# An antibody Fv against the helical face of an ATP cone domain

The surface covered by this Fv was a mostly helical face of an ATP cone domain-containing protein from Clostridiaceae. It combined exposed hydrophobic side chains, several acidic residues and a short loop between helices.

Target sequence: MKVIKRDGRTQEFDISKIMVSIERSSDDAGNPMTSSDILNVSEDIKNKIWKDFKNKVGYNDIRNIVIEELTNAGFESVSKAYESQ

Starting Fv: VH: QVQLVQSGAEVKKPGSSVKVSCKASGGSISKYVLGWVRQAPGQGLEWVGSVLALFGLTNYARKFQGRVTITADKSSNIAYMELTSLRFEDTAVYYCARAGRAGERLEPRRRGNAFYVWGQGTTVTVSS VL: QSALTQPPSASGSPGQSVTISCTGTYNDVFNDDDVSWYQQHAGKVPKLMIFEVSKRPSGVPDRFSGSKSGNTASLTVSGLQAEDEADYYCSSASLAKIRAVFGGGTKLTVL

Structure prediction before any mutation:
């Protein structure tokens, strides 16, 4: 899976970057997620990306999926913190 | 209750390779960090590397970069550590260890990954 | 060399308290509250005694306690018993970076 960055460059999809961003947003929201929460949401995010995209996914598409999956998992304050990045 | 059972002791020559297995029972390895930690005779614990099989992620201590490969087979619930270009100083007991509490799906809070479950260790002896 | 520094030895008499320090050289190593402590008796596998700075797994006596101030974590063993004679290792691990580190270890002797 390739990620199309804002500047048009492509990179390999890297779930660890998403996990770092979620950790930071969780801390910023003052509602820290556990390692279990982070891994479960990250798995849902990856599954959604692989379901909806074949070979390439845009930066904004990833961002919207992260926001949606955090909200759906009940981490609305973390989702809002992530969105403000 | 999760248990980790490792493969038996190995005697190897310098320059050869070793592959140690770690089979989990009573729980999955897929959603847990599984680490490899070694201890040379009379020495302390030294982290070699870890795998998170859920995402196929690995990381290795800088000292082992290029000589170690850690893998996990989710279907068999077995993890492996392969160390190549063996040296005399690689003589050690090699442990596998799993993060998270026994009987729980995922357990370290706030990004902690303490090793709750340890294998019995595998002695690797490198001698000519 | 480890990013976690421990004294090589510590000692106390039965009934006393002993504190073992663990000092990190980088803030990423301690990842906020991510400190654990392992006990290892001679010839045995390591056993988790403390996780997340100060929490005890089930079955670990409450005379084992942990704390952290700044870049230094501490393990305190109160009411020392002969069975506490072992090597003790501090550790820190990161989930997102799939990384761990161990201190050099402290040999605790019960006099």
């Amino acid at each position: 899976m390739k990620v199309i960055k804002r500047d048009g460059r492509t990179q390999e999809f890297d779930i660890s970057k998403i996990m770092v961003s979620i950790e930071r947003s969780s801390d910023d929201a003052g509602n820290p997620m556990t390692s279990s929460d982070i891994l479960n949401v990250s798995e849902d995010i990856k599954n959604k990306i692989w379901k909806d995209f074949k070979n390439k996914v845009g930066y904004n598409d990833i961002r919207n999926i992260v926001i949606e999956e955090l909200t759906n998992a009940g981490f609305e304050s973390v989702s809002k913190a992530y969105e403000s990045q | 209750q999760v248990q980790l059972v490792q493969s038996g002791a190995e005697v190897k020559k310098p320059g050869s390779s070793v592959k140690v297995s770690c089979k989990a029972s009573g729980g999955s390895i897929s959603k847990y960090v599984l680490g490899w930690v070694r201890q040379a005779p009379g020495q302390g614990l030294e982290w070699v590397g870890s795998v998170l099989a859920l995402f196929g992620l690995t990381n290795y201590a800088r000292k082992f970069q290029g000589r170690v490969t850690i893998t996990a087979d989710k279907s068999s619930n077995i993890a492996y550590m392969e160390l190549t270009s063996l040296r005399f100083e690689d003589t050690a007991v090699y442990y596998c260890a799993r993060a998270g509490r026994a009987g729980e799906r995922l357990e370290p809070r706030r990004r902690g990954n303490a090793f709750y479950v340890w294998g019995q260790g595998t002695t690797v002896t490198v001698s000519s | 060399q480890s990013a976690l520094t421990q004294p090589p030895s510590a000692s106390g008499s039965p009934g006393q308290s002993v504190t073992i320090s663990c000092t990190g050289t980088y803030n990423d190593v301690f990842n906020d509250d991510d400190v654990s402590w392992y006990q290892q008796h001679a010839g045995k596998v390591p056993k988790l005694m403390i996780f997340e700075v100060s929490k005890r797994p089930s079955g670990v006596p409450d005379r084992f306690s942990g704390s952290k101030s700044g870049n230094t974590a501490s393990l305190t063993v109160s009411g020392l018993q002969a069975e506490d004679e072992a090597d003790y290792y501090c550790s820190s691990a990161s989930l997102a970076k799939i990384r761990a580190v161990f201190g050099g270890g402290t040999k605790l002797t019960v006099l």

Binder residues carry HC (heavy chain) or LC (light chain), and residues without a prefix belong to the target. Numbering runs sequentially along each chain and follows no antibody scheme. All structures and binding effects here were predicted by computation, and none was measured. Each design was built on the best one so far, the baseline, and compared with it.

## The heavy-chain loops and CDR-L3 on the helices

The first design was HC L57F + HC R111N. In CDR-H2, HC L57 rested against I15, while HC R111 in CDR-H3 lay along E23 and formed a salt bridge with D27. According to the structural model, the pair greatly decreased binding, and no reliable pose emerged. Asparagine is short and neutral, so a lost salt bridge was a plausible cause, though the two substitutions could not be separated.

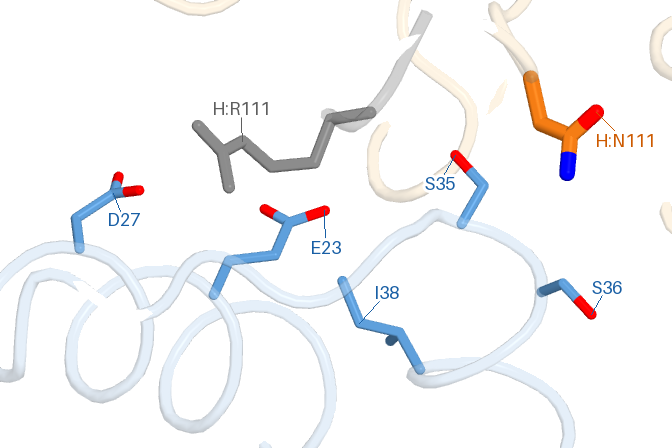
HC R111N overlaid on the earlier pose, with the old side chain gray, the new one orange, and target E23, D27 and I38 among the blue residues. Here and below, any dashes link polar atoms that lie close in one sampled model; only those that persist from model to model count as bonds in the text.

LC L95Q replaced a CDR-L3 leucine that sat against S35 and L39. The variant lost predicted affinity and could not be placed with confidence. A polar amide may have suited L39 less well, at least in this baseline.

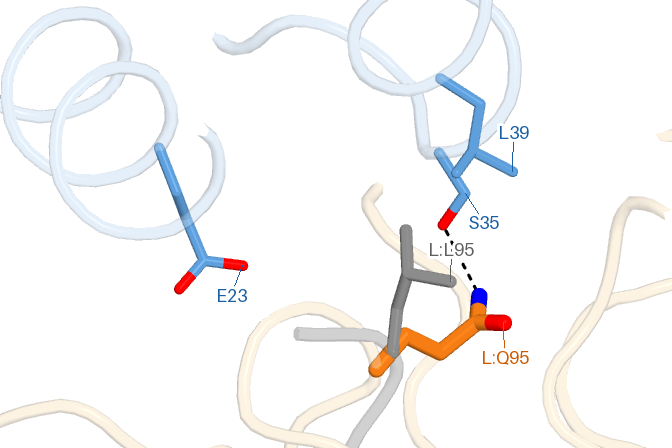
LC L95Q with target E23, S35 and L39.

HC L54H changed a CDR-H2 leucine lying against E43. It was predicted to be detrimental to binding. The pose was uncertain, so a poor fit of the more polar, rigid ring was only a guess.

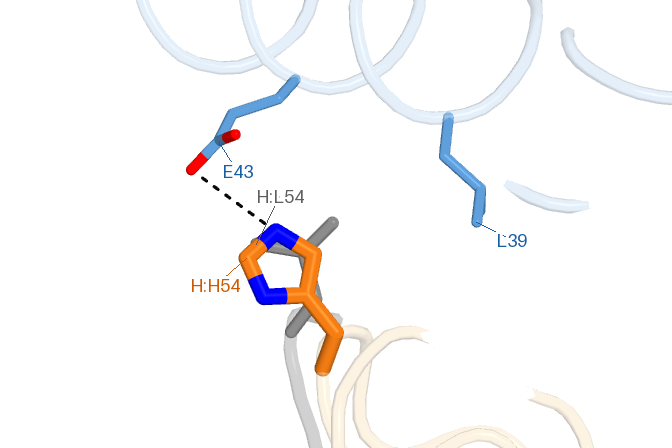
HC L54H with target L39 and E43.

LC L95R put arginine in place of the leucine touching S35 and L39. With it, the modelled target was engaged far worse than by the baseline. No dependable pose was found; a long, charged side chain was probably costly beside hydrophobic L39.

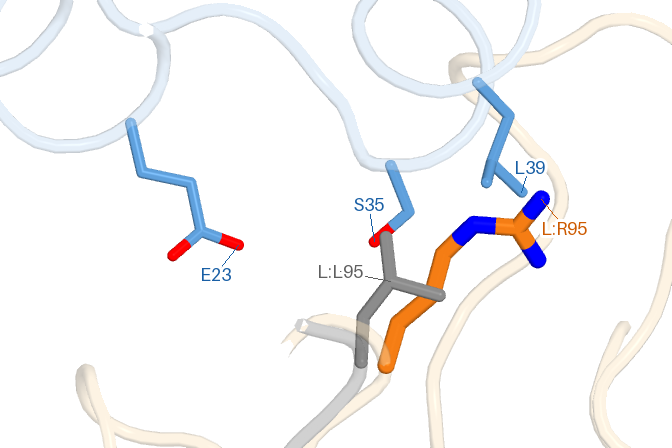
LC L95R overlaid on the earlier pose, with target E23, S35 and L39.

HC F55N altered the CDR-H2 phenylalanine nestled among I15, M19, S42, E43 and K46. In the model it sharply decreased binding and left the pose unresolved. A small polar residue presumably could not cover the nonpolar surface beneath the ring.

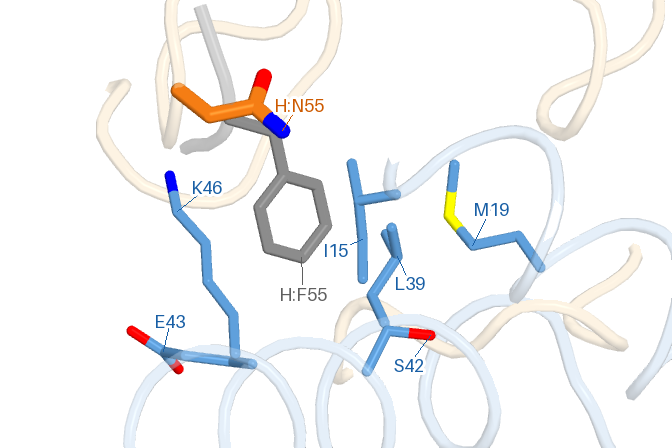
HC F55N overlaid on the earlier pose, with target I15, M19, S42, E43 and K46.

HC F55I offered the same patch an aliphatic side chain. This variant lost a great deal of predicted affinity, again without a trustworthy pose. Hydrophobicity alone seemed insufficient, suggesting that the ring's size and flat shape mattered.

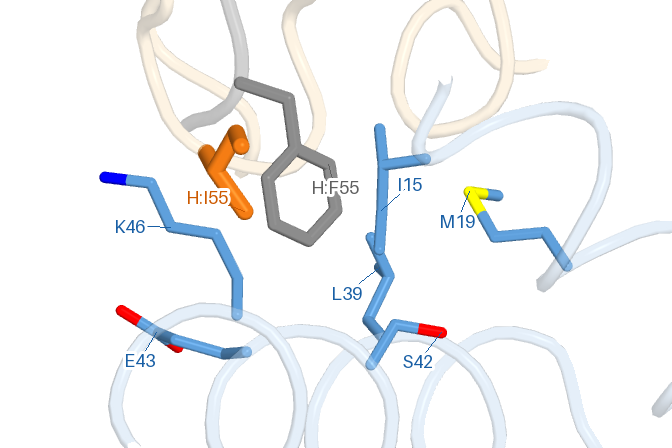
HC F55I with target I15, M19, S42, E43 and K46.

## CDR-H3, the target loop and the acidic residues

HC R109P replaced a CDR-H3 arginine that only grazed T34. It was predicted to benefit binding and became the baseline. The proline made no lasting target contact, and HC L54 no longer lay against E43. The contacts did not explain the gain, although proline may have stiffened the loop in a useful shape.

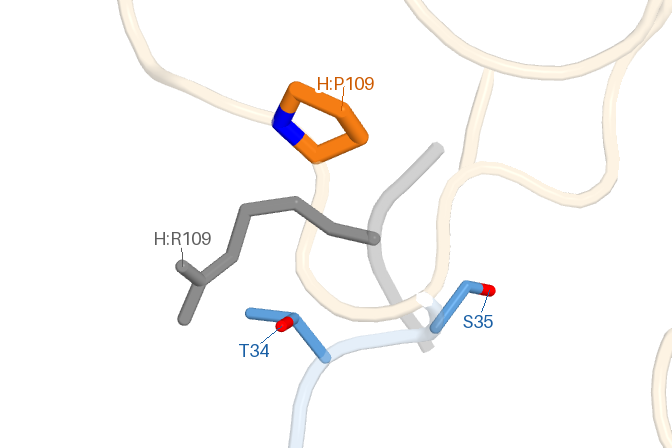
HC R109P with target T34 and S35.

Next came HC R111Y + LC A96H. HC R111 now formed salt bridges with E23 and D27, leaned on I38, and hydrogen-bonded to the M33 backbone and, through its own backbone, to S35. LC A96 sat against M19 and V20. With both substitutions, predicted engagement was far worse than the baseline's, and no convincing pose appeared. Lost charge pairing, crowding by histidine, or both could have been responsible.

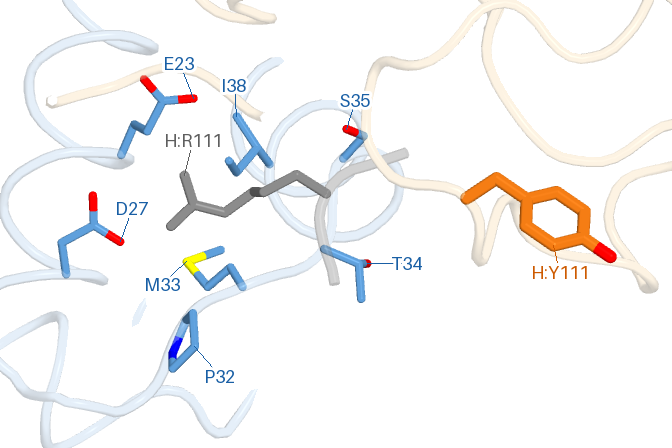
HC R111Y overlaid on the earlier pose, with target E23, D27, M33, S35 and I38.

HC K31R + HC R110K exchanged basic residues in two loops. HC K31, in CDR-H1, had a hydrogen bond to N40 and a salt bridge with E43, while HC R110 rested on P32. According to the model, the pair increased binding, and both were carried forward. HC R31 kept the polar contacts and also reached L39, whereas HC K110 skimmed the stretch from P32 to S35. The added packing may have helped, but neither substitution was tested alone.

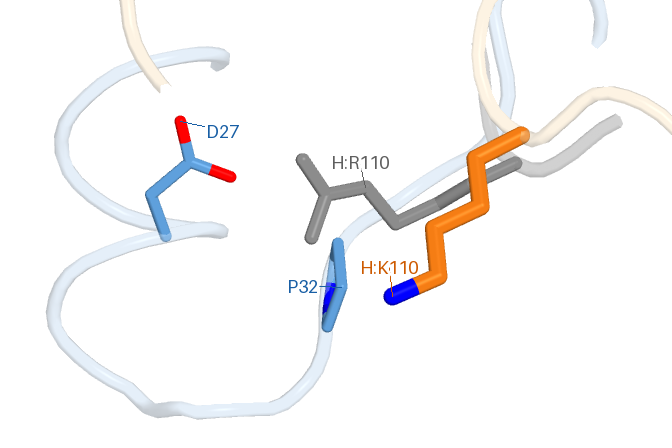
HC R110K with target D27 and P32.

HC N113V changed a CDR-H3 asparagine in marginal contact with S35. The variant roughly kept its predicted affinity and was not adopted. Valine found no steady partner, and both HC R31 and LC L95 lost their packing against L39, which suggested some slack in those contacts.

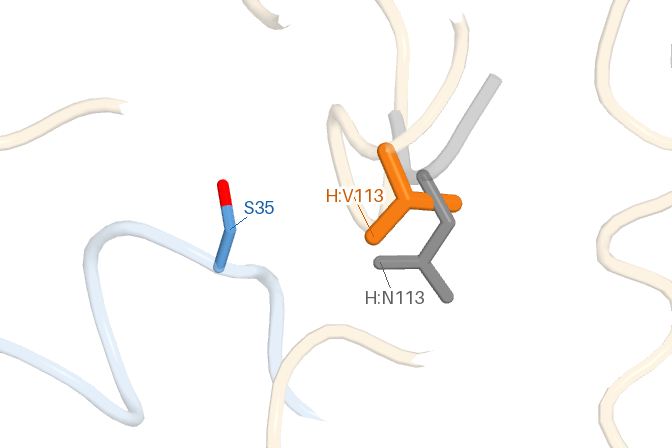
HC N113V with target S35.

## CDR-H2 and CDR-H1 around target L39 and E43

HC L54V + HC F55L trimmed the leucine now resting on L39 and the ring lying among I15, M19, S42, E43 and K46. The combination was predicted to be highly detrimental. HC V54 only brushed L39 and E43. HC L55 touched M19, L39, S42 and E43 and made a backbone hydrogen bond to K46, but no longer reached I15. Elsewhere, HC R111 lost its S35 hydrogen bond and I38 packing, and LC L95 came off L39. The result fitted a need for the aromatic ring, though the valine may have contributed.

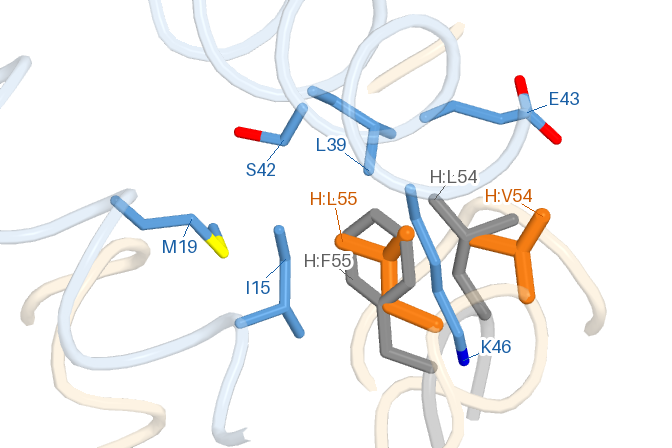
HC L54V + HC F55L with target I15, M19, L39, S42, E43 and K46.

HC R31L removed the arginine that touched L39, hydrogen-bonded to N40 and paired with E43. With leucine there, the modelled target was engaged far worse than by the baseline, and the pose became unreliable. Leucine can supply neither polar interaction, so these were probably the position's main contribution.

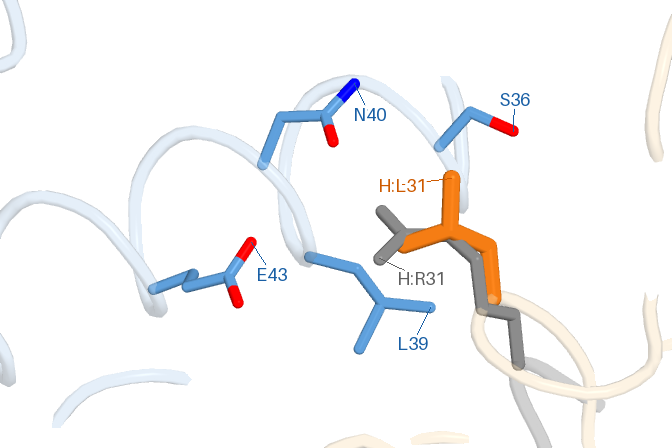
HC R31L with target S36, L39, N40 and E43.

## CDR-L3 over target M19, V20 and L39

LC A96I enlarged the alanine facing M19 and V20. The model indicated decreased binding. Isoleucine kept those contacts and added I38, but HC R111 lost its I38 packing and S35 hydrogen bond, and HC R31 lost L39. The extra bulk apparently gained a local contact at the heavy chain's expense.

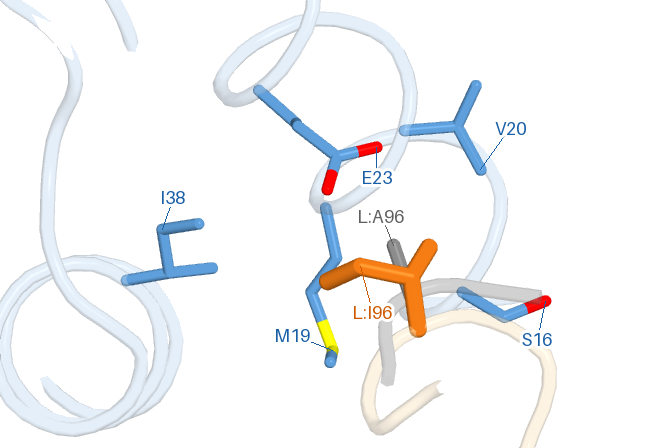
LC A96I with target M19, V20, E23 and I38.

LC K97V replaced a lysine that scarcely reached V20. The variant lost predicted affinity. Valine touched V20 just as lightly, while HC K110 settled against P32 and HC R31 left L39. These small shifts offered no clear explanation.

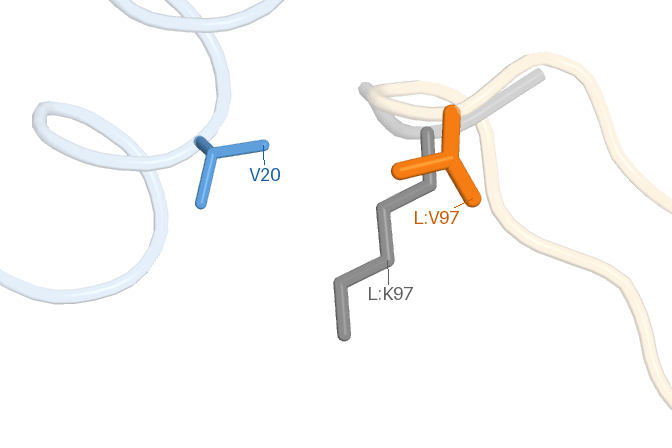
LC K97V with target V20.

LC L95Q was then tried on the current baseline, where the leucine still met S35 and L39. This time it was predicted to be about neutral, and the baseline stayed. Glutamine only grazed S35, but HC K110 gained packing with P32 and LC K97 with V20. These contacts may have compensated, so the cost of glutamine seemed to depend on the rest of the binder.

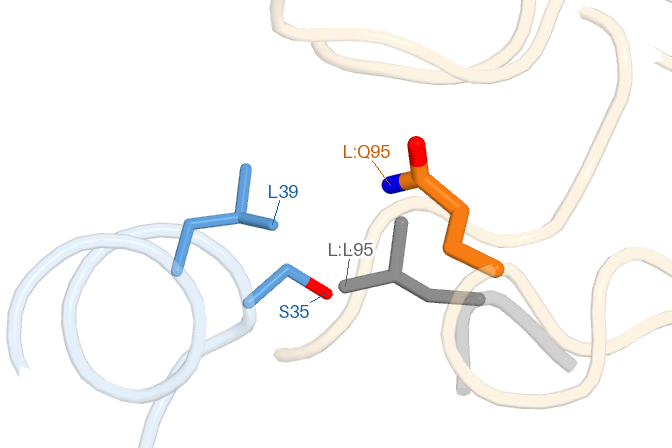
LC L95Q with target S35 and L39.

## The margins of CDR-H3 and CDR-L3

HC R101L changed a CDR-H3 arginine with no persistent target contact. With leucine in place, predicted engagement was better than the baseline's, and the substitution was kept. Leucine made no steady contact either, although HC K110 now packed against P32. An indirect effect on loop shape was possible, but that same contact had also appeared in designs that did not improve.

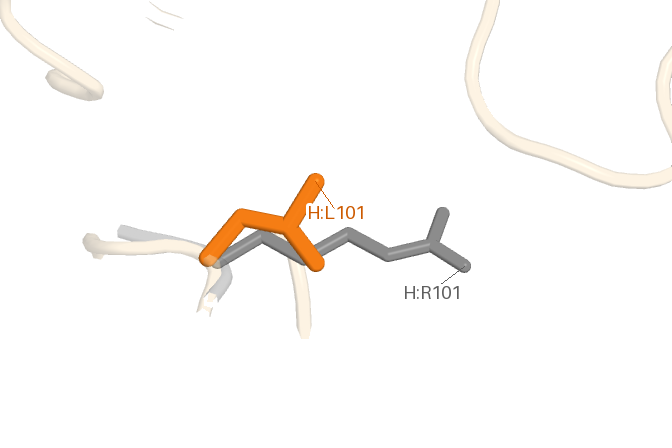
HC R101L, with no target residue near enough to be drawn.

LC S94F put a large ring in place of a serine lightly touching E23. According to the model, it greatly decreased binding. The phenylalanine found no stable target contact, and HC R31 lost its packing with L39. The ring may have distorted CDR-L3, though the contacts alone did not account for so large a loss.

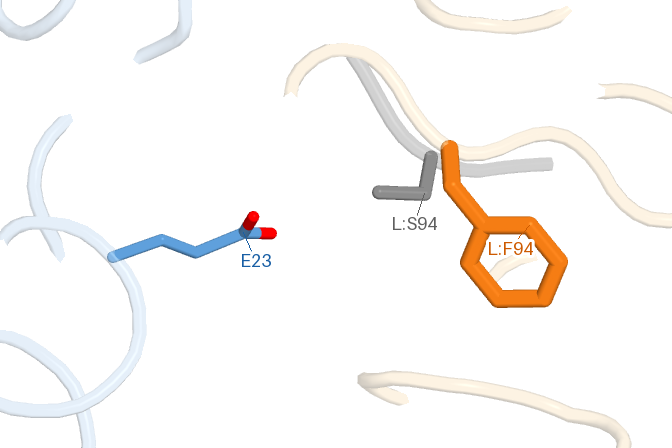
LC S94F with target E23.

HC E104A + LC A96L altered a CDR-H3 glutamate without a steady target partner and the alanine against M19 and V20. The variant lost much predicted affinity. HC A104 also lacked a partner, while LC L96 touched M19, E23 and I38 but not V20. HC R111 lost its I38 packing, and LC D32 was no longer close to like-charged D27, a relief that evidently did not suffice. As with isoleucine, competition for I38 was plausible, but the HC substitution could have shared the blame.

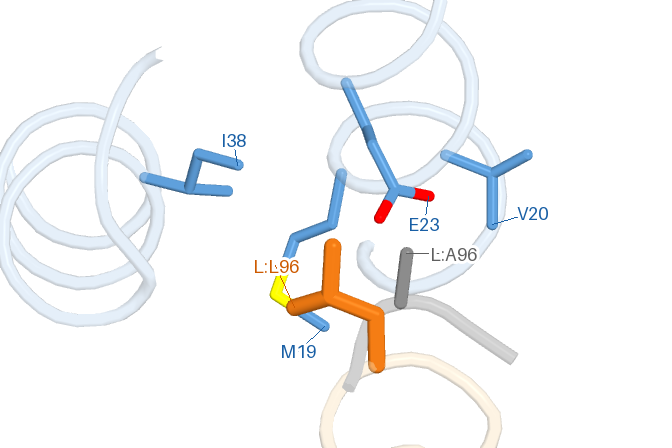
LC A96L with target M19, V20, E23 and I38.

## The whole interface

The best design carried HC K31R + HC R101L + HC R109P + HC R110K. It was predicted to bind far better than the starting Fv, with a confidently modelled interface.

Final Fv: VH: QVQLVQSGAEVKKPGSSVKVSCKASGGSISRYVLGWVRQAPGQGLEWVGSVLALFGLTNYARKFQGRVTITADKSSNIAYMELTSLRFEDTAVYYCARAGLAGERLEPPKRGNAFYVWGQGTTVTVSS VL: QSALTQPPSASGSPGQSVTISCTGTYNDVFNDDDVSWYQQHAGKVPKLMIFEVSKRPSGVPDRFSGSKSGNTASLTVSGLQAEDEADYYCSSASLAKIRAVFGGGTKLTVL

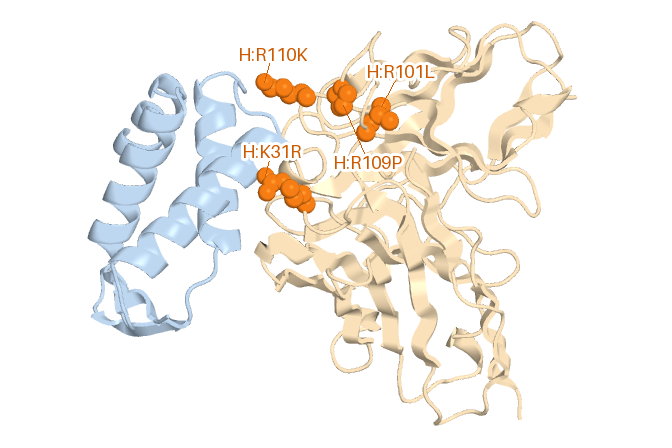
The final complex, with the target pale blue, the binder pale orange and side chains that differ from the start as orange spheres.

For this target, the predictions favored a hydrophobic core flanked by basic residues. That meant phenylalanine at HC 55 against I15 and M19, supported by leucines at HC 54 and HC 57, with arginine at HC 31 for N40 and E43 and at HC 111 for E23 and D27. The evidence for HC 57 and HC 111 came only from contacts and paired substitutions. In the final model, HC K110 also hydrogen-bonded to the backbone of target N31 and P32, and LC N31 to E23.

On the light chain, the predictions favored a small residue at LC 96 and leucine at LC 95, where glutamine was tolerated in only one baseline. They also favored proline at HC 109 and leucine at HC 101, both in place of arginines that did little at the interface. They argued against shrinking HC F55, removing the positive charges facing the acidic residues, placing arginine at LC 95 or valine at LC 97, and adding bulk at LC 94 or LC 96.